User: How can an antibody grip exposed nonpolar side chains flanked by lysines and polar loops? That is the problem at this site on the putative glutaredoxin-like protein NrdH from Mycoplasmatota.

Target: MSVIMITKDNCPQCNKLKMFLKLALNNKYEKDILIVNRETNTKEYEELTSKYQVLTLPAMIAGDEVLTKTEPSNVVNFLEKHIGKK

Starting Fv: VH: QVQLPESGPRLVKPSETLSLTCSVSGESVSNSDYFWTWIRQHPGKGLEWIGNIYHSGSTNYSPSLKTRLTISIDTSKNQFYLRLNSATAADTAVYYCARLIARKYKGRFVLLGMDVWGQGTTVTVSS VL: DIVMTQSPLSLPVTPGEPASISCRSSQSVVTSDGVKLLDWYLQKPGQSPQLLIYLGWIPHSGVPDRFSGSGSGTYFTLKISRVEAEDVGVYYCMQSRQIPYTFGQGTKVEIK

The predicted pose of the binder on its target:
């Protein structure tokens, strides 16, 4: 199952999450994460943020769960729960 | 678990070569995710980076030590080494080896810190 | 060489209170694409240094939540939200933006 990451441009916290996923996690979840960016995927962004009531960015979505507190340990726990340990 | 004990003579005479070994266990020195690093700490002072080596044998040296410094690696023994020629009293320090996390990123290495350190060994340069 | 300057050099603390340590570099330690090449280490009395924070803000595995890193460019901060007795020791920042990699002078944190 894919995890959806909701982002926008000019978002320092989004950039922190992207760098964490790429460098700290050695990009090991790259193919499991689908990025939906407000500026480049506007329709999907609006549908997903409305459906899951996403109020802050970045956010991660898997099934019926939404992660909005994207600190490193929370992100790892979320990915391990929904994708698995790697 | 990963351990990096340092070993070598604790007393070195001036003008002689300071030689240390870092013996790595729990991790292969051939792992491409890591550089292998020497750090020292002078009495009453802070930390100084000496240099590092990659499994390929590629090295980076502190410019202030470069003319006297050799770092080498033996993948079959899972060890890496420090040689510092022409020792002086200014080389008296605690010497640490450390594992440095590296990621290849856009054609370069990005360094993510030294996550495992040896216990350190004191080397005194004195007549 | 990039000179790393820490402040304060000595930081007496009361357990349960916050602490803040700053690290200033003589030139930027951030790459053009935003990678912050700044680490924080703690050396407890009689011990080897241990990694606390890398990439400016990411806690190393097992580091308590009370430690946080922030900053960019030439100015970085390590914060301890509630100091505990086990947090005593010397804190060092280090840049890996360019060779030679350089440490700050250290900040000695000790209980009042």
């Amino acid at each position: 199952m894919s995890v959806i990451m909701i982002t926008k441009d000019n978002c320092p916290q989004c950039n922190k999450l992207k760098m964490f996923l790429k460098l700290a996690l050695n990009n090991k979840y790259e193919k499991d994460i689908l990025i939906v960016n407000r500026e480049t995927n506007t329709k999907e962004y609006e549908e997903l943020t409305s459906k899951y009531q996403v109020l802050t960015l970045p956010a991660m979505i898997a099934g019926d769960e939404v992660l909005t507190k994207t600190e490193p340990s929370n992100v790892v726990n979320f990915l391990e729960k929904h994708i698995g340990k790697k | 678990q990963v351990q990096l004990p340092e070993s070598g003579p604790r007393l070195v005479k001036p003008s002689e070569t300071l030689s240390l070994t870092c013996s790595v266990s729990g991790e292969s020195v051939s792992n491409s995710d890591y550089f292998w690093t020497w750090i020292r700490q002078h009495p009453g002072k802070g930390l100084e980076w000496i240099g590092n080596i990659y499994h390929s044998g590629s090295t980076n040296y502190s410019p202030s030590l470069k003319t006297r410094l050799t770092i080498s690696i033996d993948t079959s023994k899972n060890q890496f080494y420090l040689r510092l020629n022409s020792a002086t009293a200014a080389d008296t320090a605690v010497y640490y080896c450390a594992r440095l996390i590296a990621r290849k990123y856009k054609g370069r290495f990005v360094l993510l810190g030294m996550d495992v350190w040896g216990q350190g060994t004191t080397v005194t340069v004195s007549s | 060489d990039i000179v790393m300057t820490q402040s304060p050099l000595s930081l007496p603390v009361t357990p349960g209170e916050p602490a803040s340590i700053s690290c200033r570099s003589s030139q930027s330690v951030v790459t053009s694409d935003g990678v912050k090449l700044l680490d924080w280490y703690l050396q407890k009395p009689g011990q080897s240094p241990q990694l606390l924070i890398y990439l400016g803000w990411i806690p190393h595995s097992g580091v308590p939540d009370r430690f946080s890193g922030s900053g960019s460019g030439t100015y970085f901060t390590l914060k301890i939200s509630r100091v505990e007795a086990e947090d005593v020791g010397v804190y060092y920042c280090m840049q890996s933006r360019q060779i030679p990699y350089t440490f700050g002078q250290g900040t000695k944190v000790e209980i009042k």

Expert: It has to cover the greasy surface while accommodating the polar rim. The target offers helical M19, F20, L23, A24 and P72, bordered by K16, K22, N26 and E71. The starting antibody meets them mainly through CDR-H3 of the heavy chain (HC) and CDR-L1 and CDR-L2 of the light chain (LC), each chain numbered sequentially. All structures and binding outcomes here are model predictions, not laboratory measurements.

User: What happens with HC Y105E, LC W57Q and LC I58M?

Expert: Predicted affinity falls sharply, and the model cannot place the antibody reliably. In the parent sequence, HC Y105 covers target K22 and L23, LC W57 spans K16, F20 and P72, and LC I58 meets F20. Trading aromatic rings for polar groups probably strips away nonpolar cover.

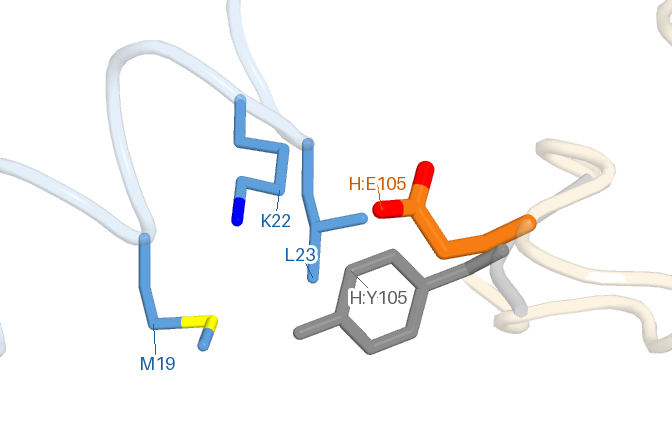
HC Y105E overlaid on the parent pose near target M19, K22 and L23, with the old side chain gray, the new orange and the target blue. Throughout, dashed lines are the polar contacts of just the one model drawn; the discussion ignores those that don't recur across predictions.

User: And HC R103S, HC Y105N and LC D33E?

Expert: This variant ranks far lower, with an uncertain pose. HC R103 ordinarily lies against target L23 and N26 and hydrogen-bonds to the L23 backbone, which serine is probably too short to reach. The HC Y105 ring also goes, and LC D33 only grazed target M19, but their contributions cannot be separated.

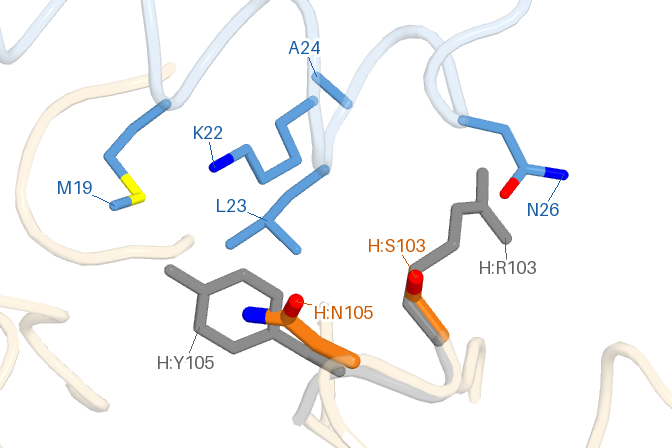
HC R103S and Y105N overlaid on the parent pose near target K22, L23 and N26.

User: What about HC L112P with LC I58V?

Expert: Predicted binding is essentially unchanged, so the parent sequence stays. Proline gives up a faint touch on target L23 and A24, while valine keeps F20 and adds A24. LC L55 also reaches A24, and HC D33 hydrogen-bonds to target N26, without net benefit.

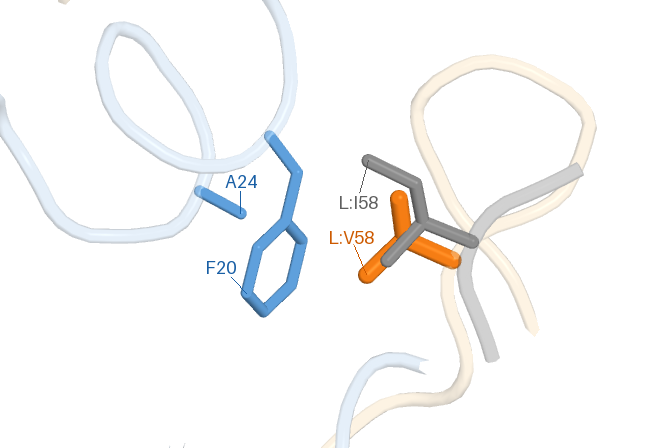
LC I58V beside target F20 and A24.

User: How do HC R103K and LC Y54W fare?

Expert: The variant is much less likely to bind, by the model, and has no dependable pose. Lysine keeps the charge but lacks arginine's flat, hydrogen-bonding guanidinium group. Tryptophan might also crowd target A24, where the framework tyrosine rests.

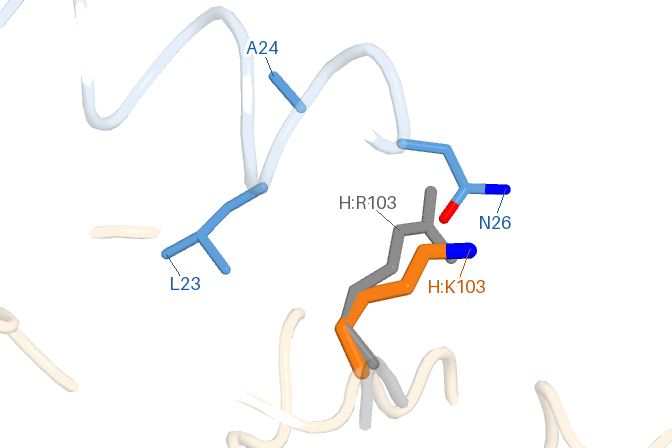
HC R103K near target L23, A24 and N26.

User: And LC Y54L with LC I58F?

Expert: It ranks lower. Leucine hardly reaches target A24, while phenylalanine extends from F20 to A24 and P72, and HC L112 settles against L23. Those additions may not repay the loss of the tyrosine ring.

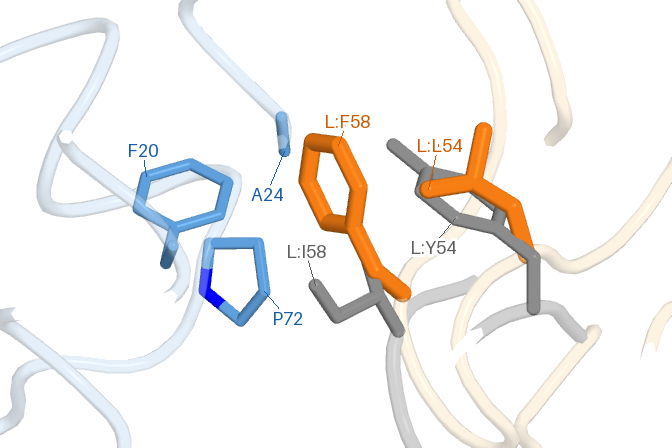
LC Y54L and I58F with target F20, A24 and P72.

User: What do HC Y105A and LC V35Y do?

Expert: Predicted binding is weaker. Alanine loses target L23 and only brushes K22. The new LC tyrosine meets M19 and L23 as valine did, and HC L112 closes on L23, but neither appears to replace the missing HC ring.

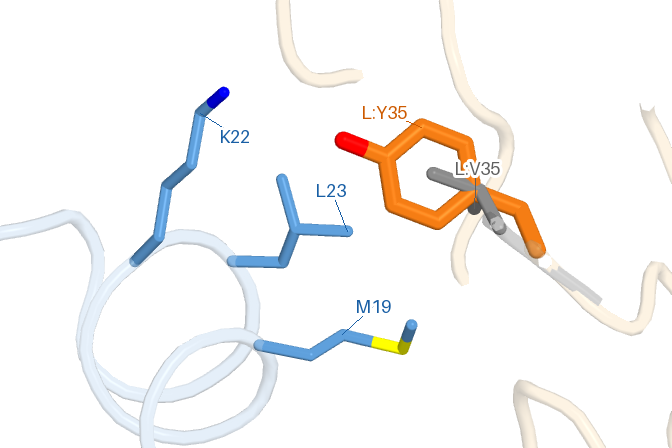
LC V35Y near target M19, K22 and L23.

User: What about HC Y54D in CDR-H2 and LC R97L in CDR-L3?

Expert: Predicted affinity rises, and this becomes the parent sequence. Neither position touches the target consistently, before or after, so contacts do not explain the gain. Both mutations make the antibody less positive, which might suit a lysine-bordered site.

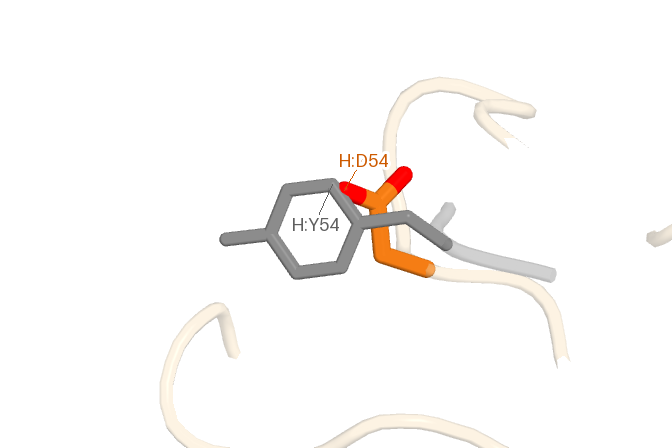
HC Y54D, with no target residue close enough to draw.

User: And HC D33E, HC R103Y and LC V35T?

Expert: The variant ranks far lower, and its placement is unresolved. In this parent, HC R103 hydrogen-bonds to target N26 as well as the L23 backbone, which tyrosine is unlikely to reproduce. Threonine adds polarity where LC V35 meets target M19 and L23, while HC D33 only skimmed N26.

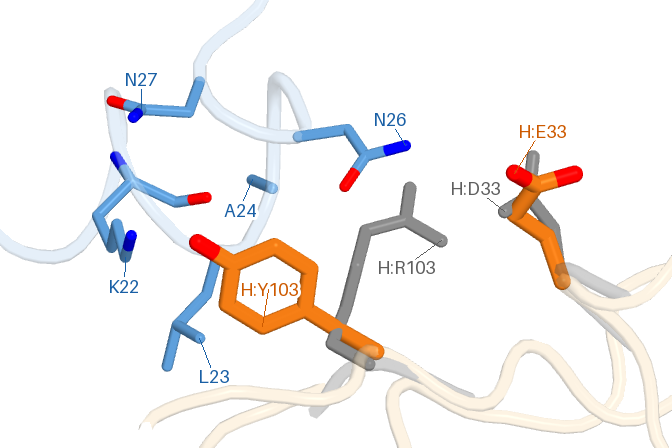
HC R103Y and D33E overlaid on the parent pose near target L23, N26 and N27.

User: How about HC A102G, HC R103Q and LC V29L?

Expert: Predicted affinity drops steeply. Glutamine still touches target L23 and hydrogen-bonds to N26, but loses the backbone bond, suggesting that this bond matters. The other mutated positions remain off the target. LC V35 loses L23 and LC W57 loses F20, although LC I58 gains A24.

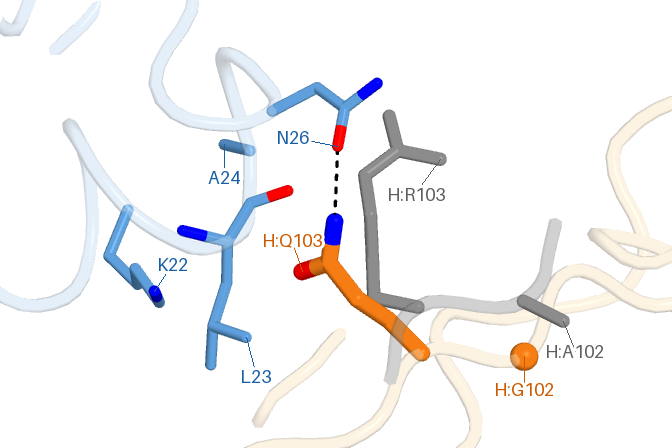
HC R103Q and A102G near target L23, A24 and N26.

User: And HC R103L, HC L112W and LC P59K?

Expert: By the model, binding is far less likely, and no trustworthy pose emerges. Leucine cannot supply arginine's hydrogen bonds. Tryptophan adds bulk where HC L112 meets target L23, and lysine puts charge where LC P59 meets target P72. Any of these could contribute.

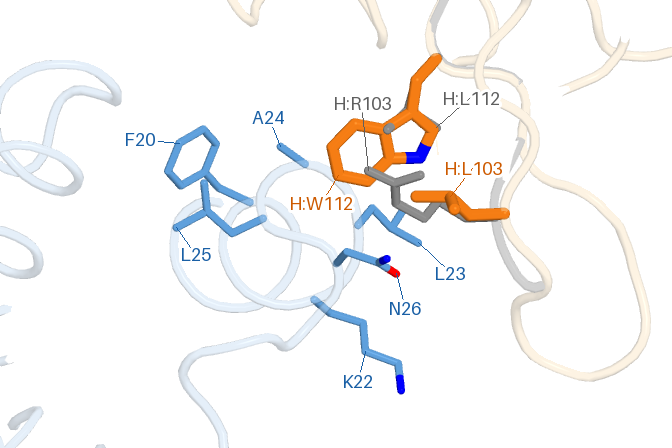
HC R103L and L112W overlaid on the parent pose near target F20, L23 and N26.

User: What happens with HC L111F and LC K36M?

Expert: Predicted binding is stronger, so both are carried forward. Neither position holds a lasting target contact, but HC Y105 now extends to target M19. Phenylalanine may reshape CDR-H3, or removing the CDR-L1 lysine may ease charge repulsion.

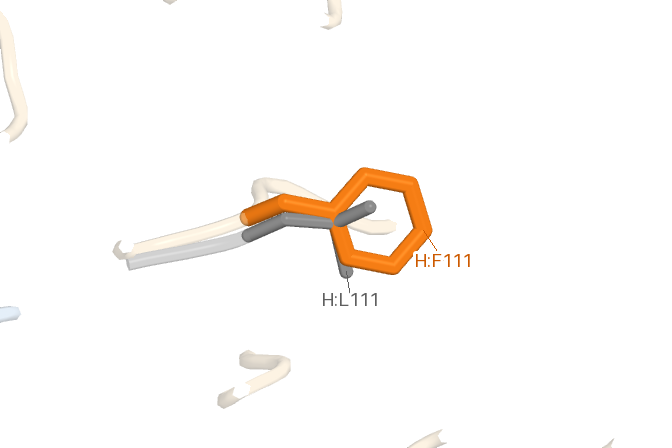
HC L111F, with no target residue near enough to show.

User: And HC R103S with HC L112F?

Expert: This ranks much lower, with no reliable arrangement. HC L112 only skirted target L23 and A24, so losing arginine's bonds to L23 and N26 is the likelier cause, though phenylalanine could also interfere.

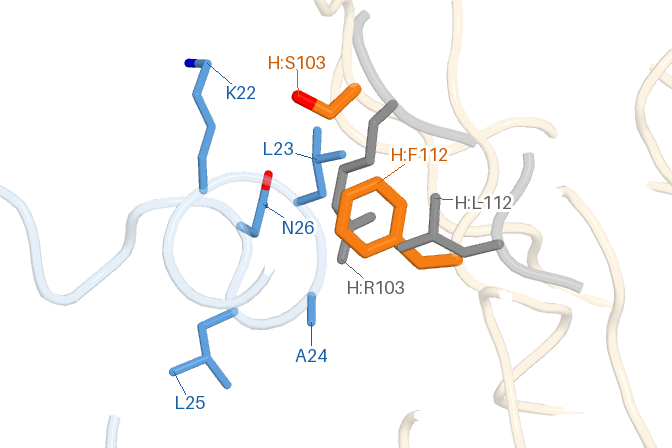
HC R103S and L112F near target L23, A24 and N26.

User: What about HC I101P, HC Y105F and LC I58V?

Expert: Predicted affinity rises, making this the parent sequence. Phenylalanine keeps target M19, K22 and L23, so the hydroxyl seems dispensable. Valine holds F20 and adds P72, while LC M36 gains K16 and LC L55 loosens from L23. Proline stays off the target but may stiffen CDR-H3. No mutation earns the credit alone, and I58V appeared earlier in a neutral variant.

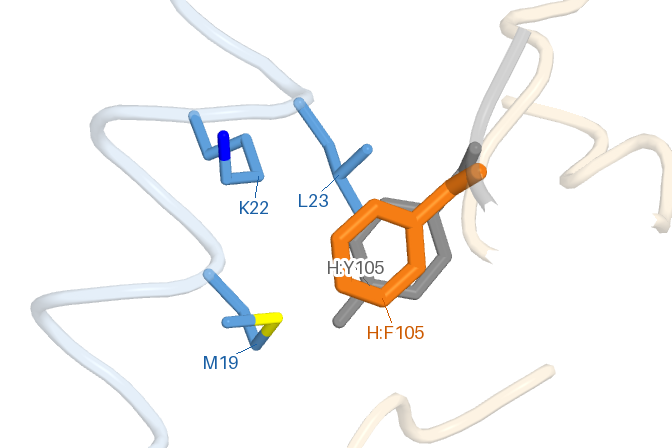
HC Y105F against target M19, K22 and L23.

User: How do HC F105Y, LC Y54E and LC L55I fare?

Expert: The variant ranks lower. Tyrosine keeps phenylalanine's contacts, but glutamate scarcely meets target A24 and brings charge to a nonpolar spot. Isoleucine gains M19 and L23, HC L112 gains L23, and HC D33 bonds to N26. However, LC M36 loses K16 and LC V58 loses P72.

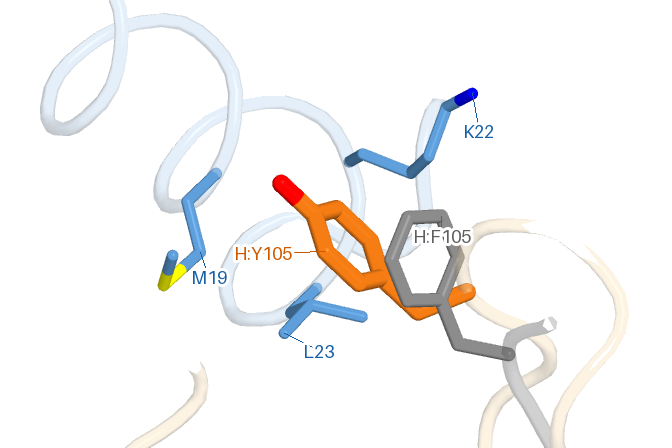
HC F105Y beside target M19, K22 and L23.

User: And HC F105S with LC Y54G?

Expert: Predicted binding weakens. Serine hydrogen-bonds to target K22 but gives up the ring's cover of M19 and L23, and glycine leaves A24. HC V110 also loses L23, and LC M36 loses K16. The new bond apparently cannot offset the lost packing.

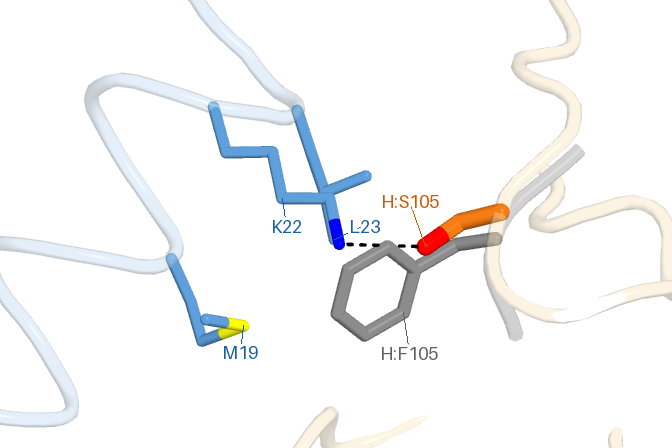
HC F105S near target M19, K22 and L23.

User: Which design is best overall?

Expert: The one carrying HC Y54D, I101P, Y105F and L111F with LC K36M, I58V and R97L. It ranks far above the start, with a confidently predicted interface.

Final Fv: VH: QVQLPESGPRLVKPSETLSLTCSVSGESVSNSDYFWTWIRQHPGKGLEWIGNIDHSGSTNYSPSLKTRLTISIDTSKNQFYLRLNSATAADTAVYYCARLPARKFKGRFVFLGMDVWGQGTTVTVSS VL: DIVMTQSPLSLPVTPGEPASISCRSSQSVVTSDGVMLLDWYLQKPGQSPQLLIYLGWVPHSGVPDRFSGSGSGTYFTLKISRVEAEDVGVYYCMQSLQIPYTFGQGTKVEIK

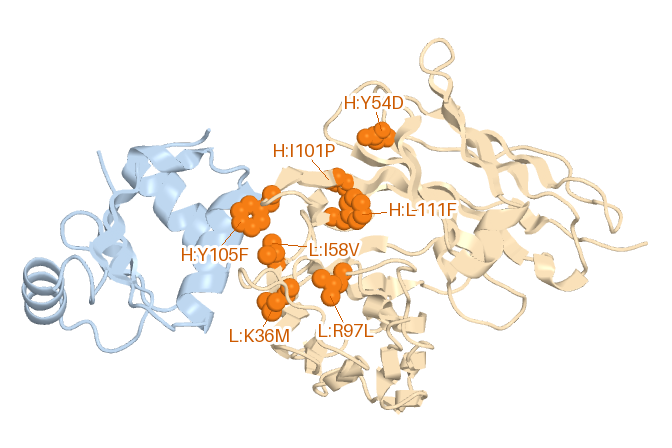
The final complex, with the target pale blue, the antibody pale orange and the changed side chains as orange spheres.

User: So what does this target want from a binder?

Expert: The predictions favor arginine at HC 103, hydrogen-bonding to the target's L23 backbone and N26. Every variant replacing it ranks far lower, though each carries other mutations. They favor an aromatic ring at HC 105 over target M19, K22 and L23, supported by nonpolar HC V110 and LC V35.

Alongside, they favor LC Y54 against target A24, LC W57 across K16, F20, E71 and P72, compact nonpolar LC V58 and P59 near P72, and LC M36 beside K16. Less positive charge around the interface may help too. They disfavor replacing those rings with small or polar side chains, even when new contacts form elsewhere.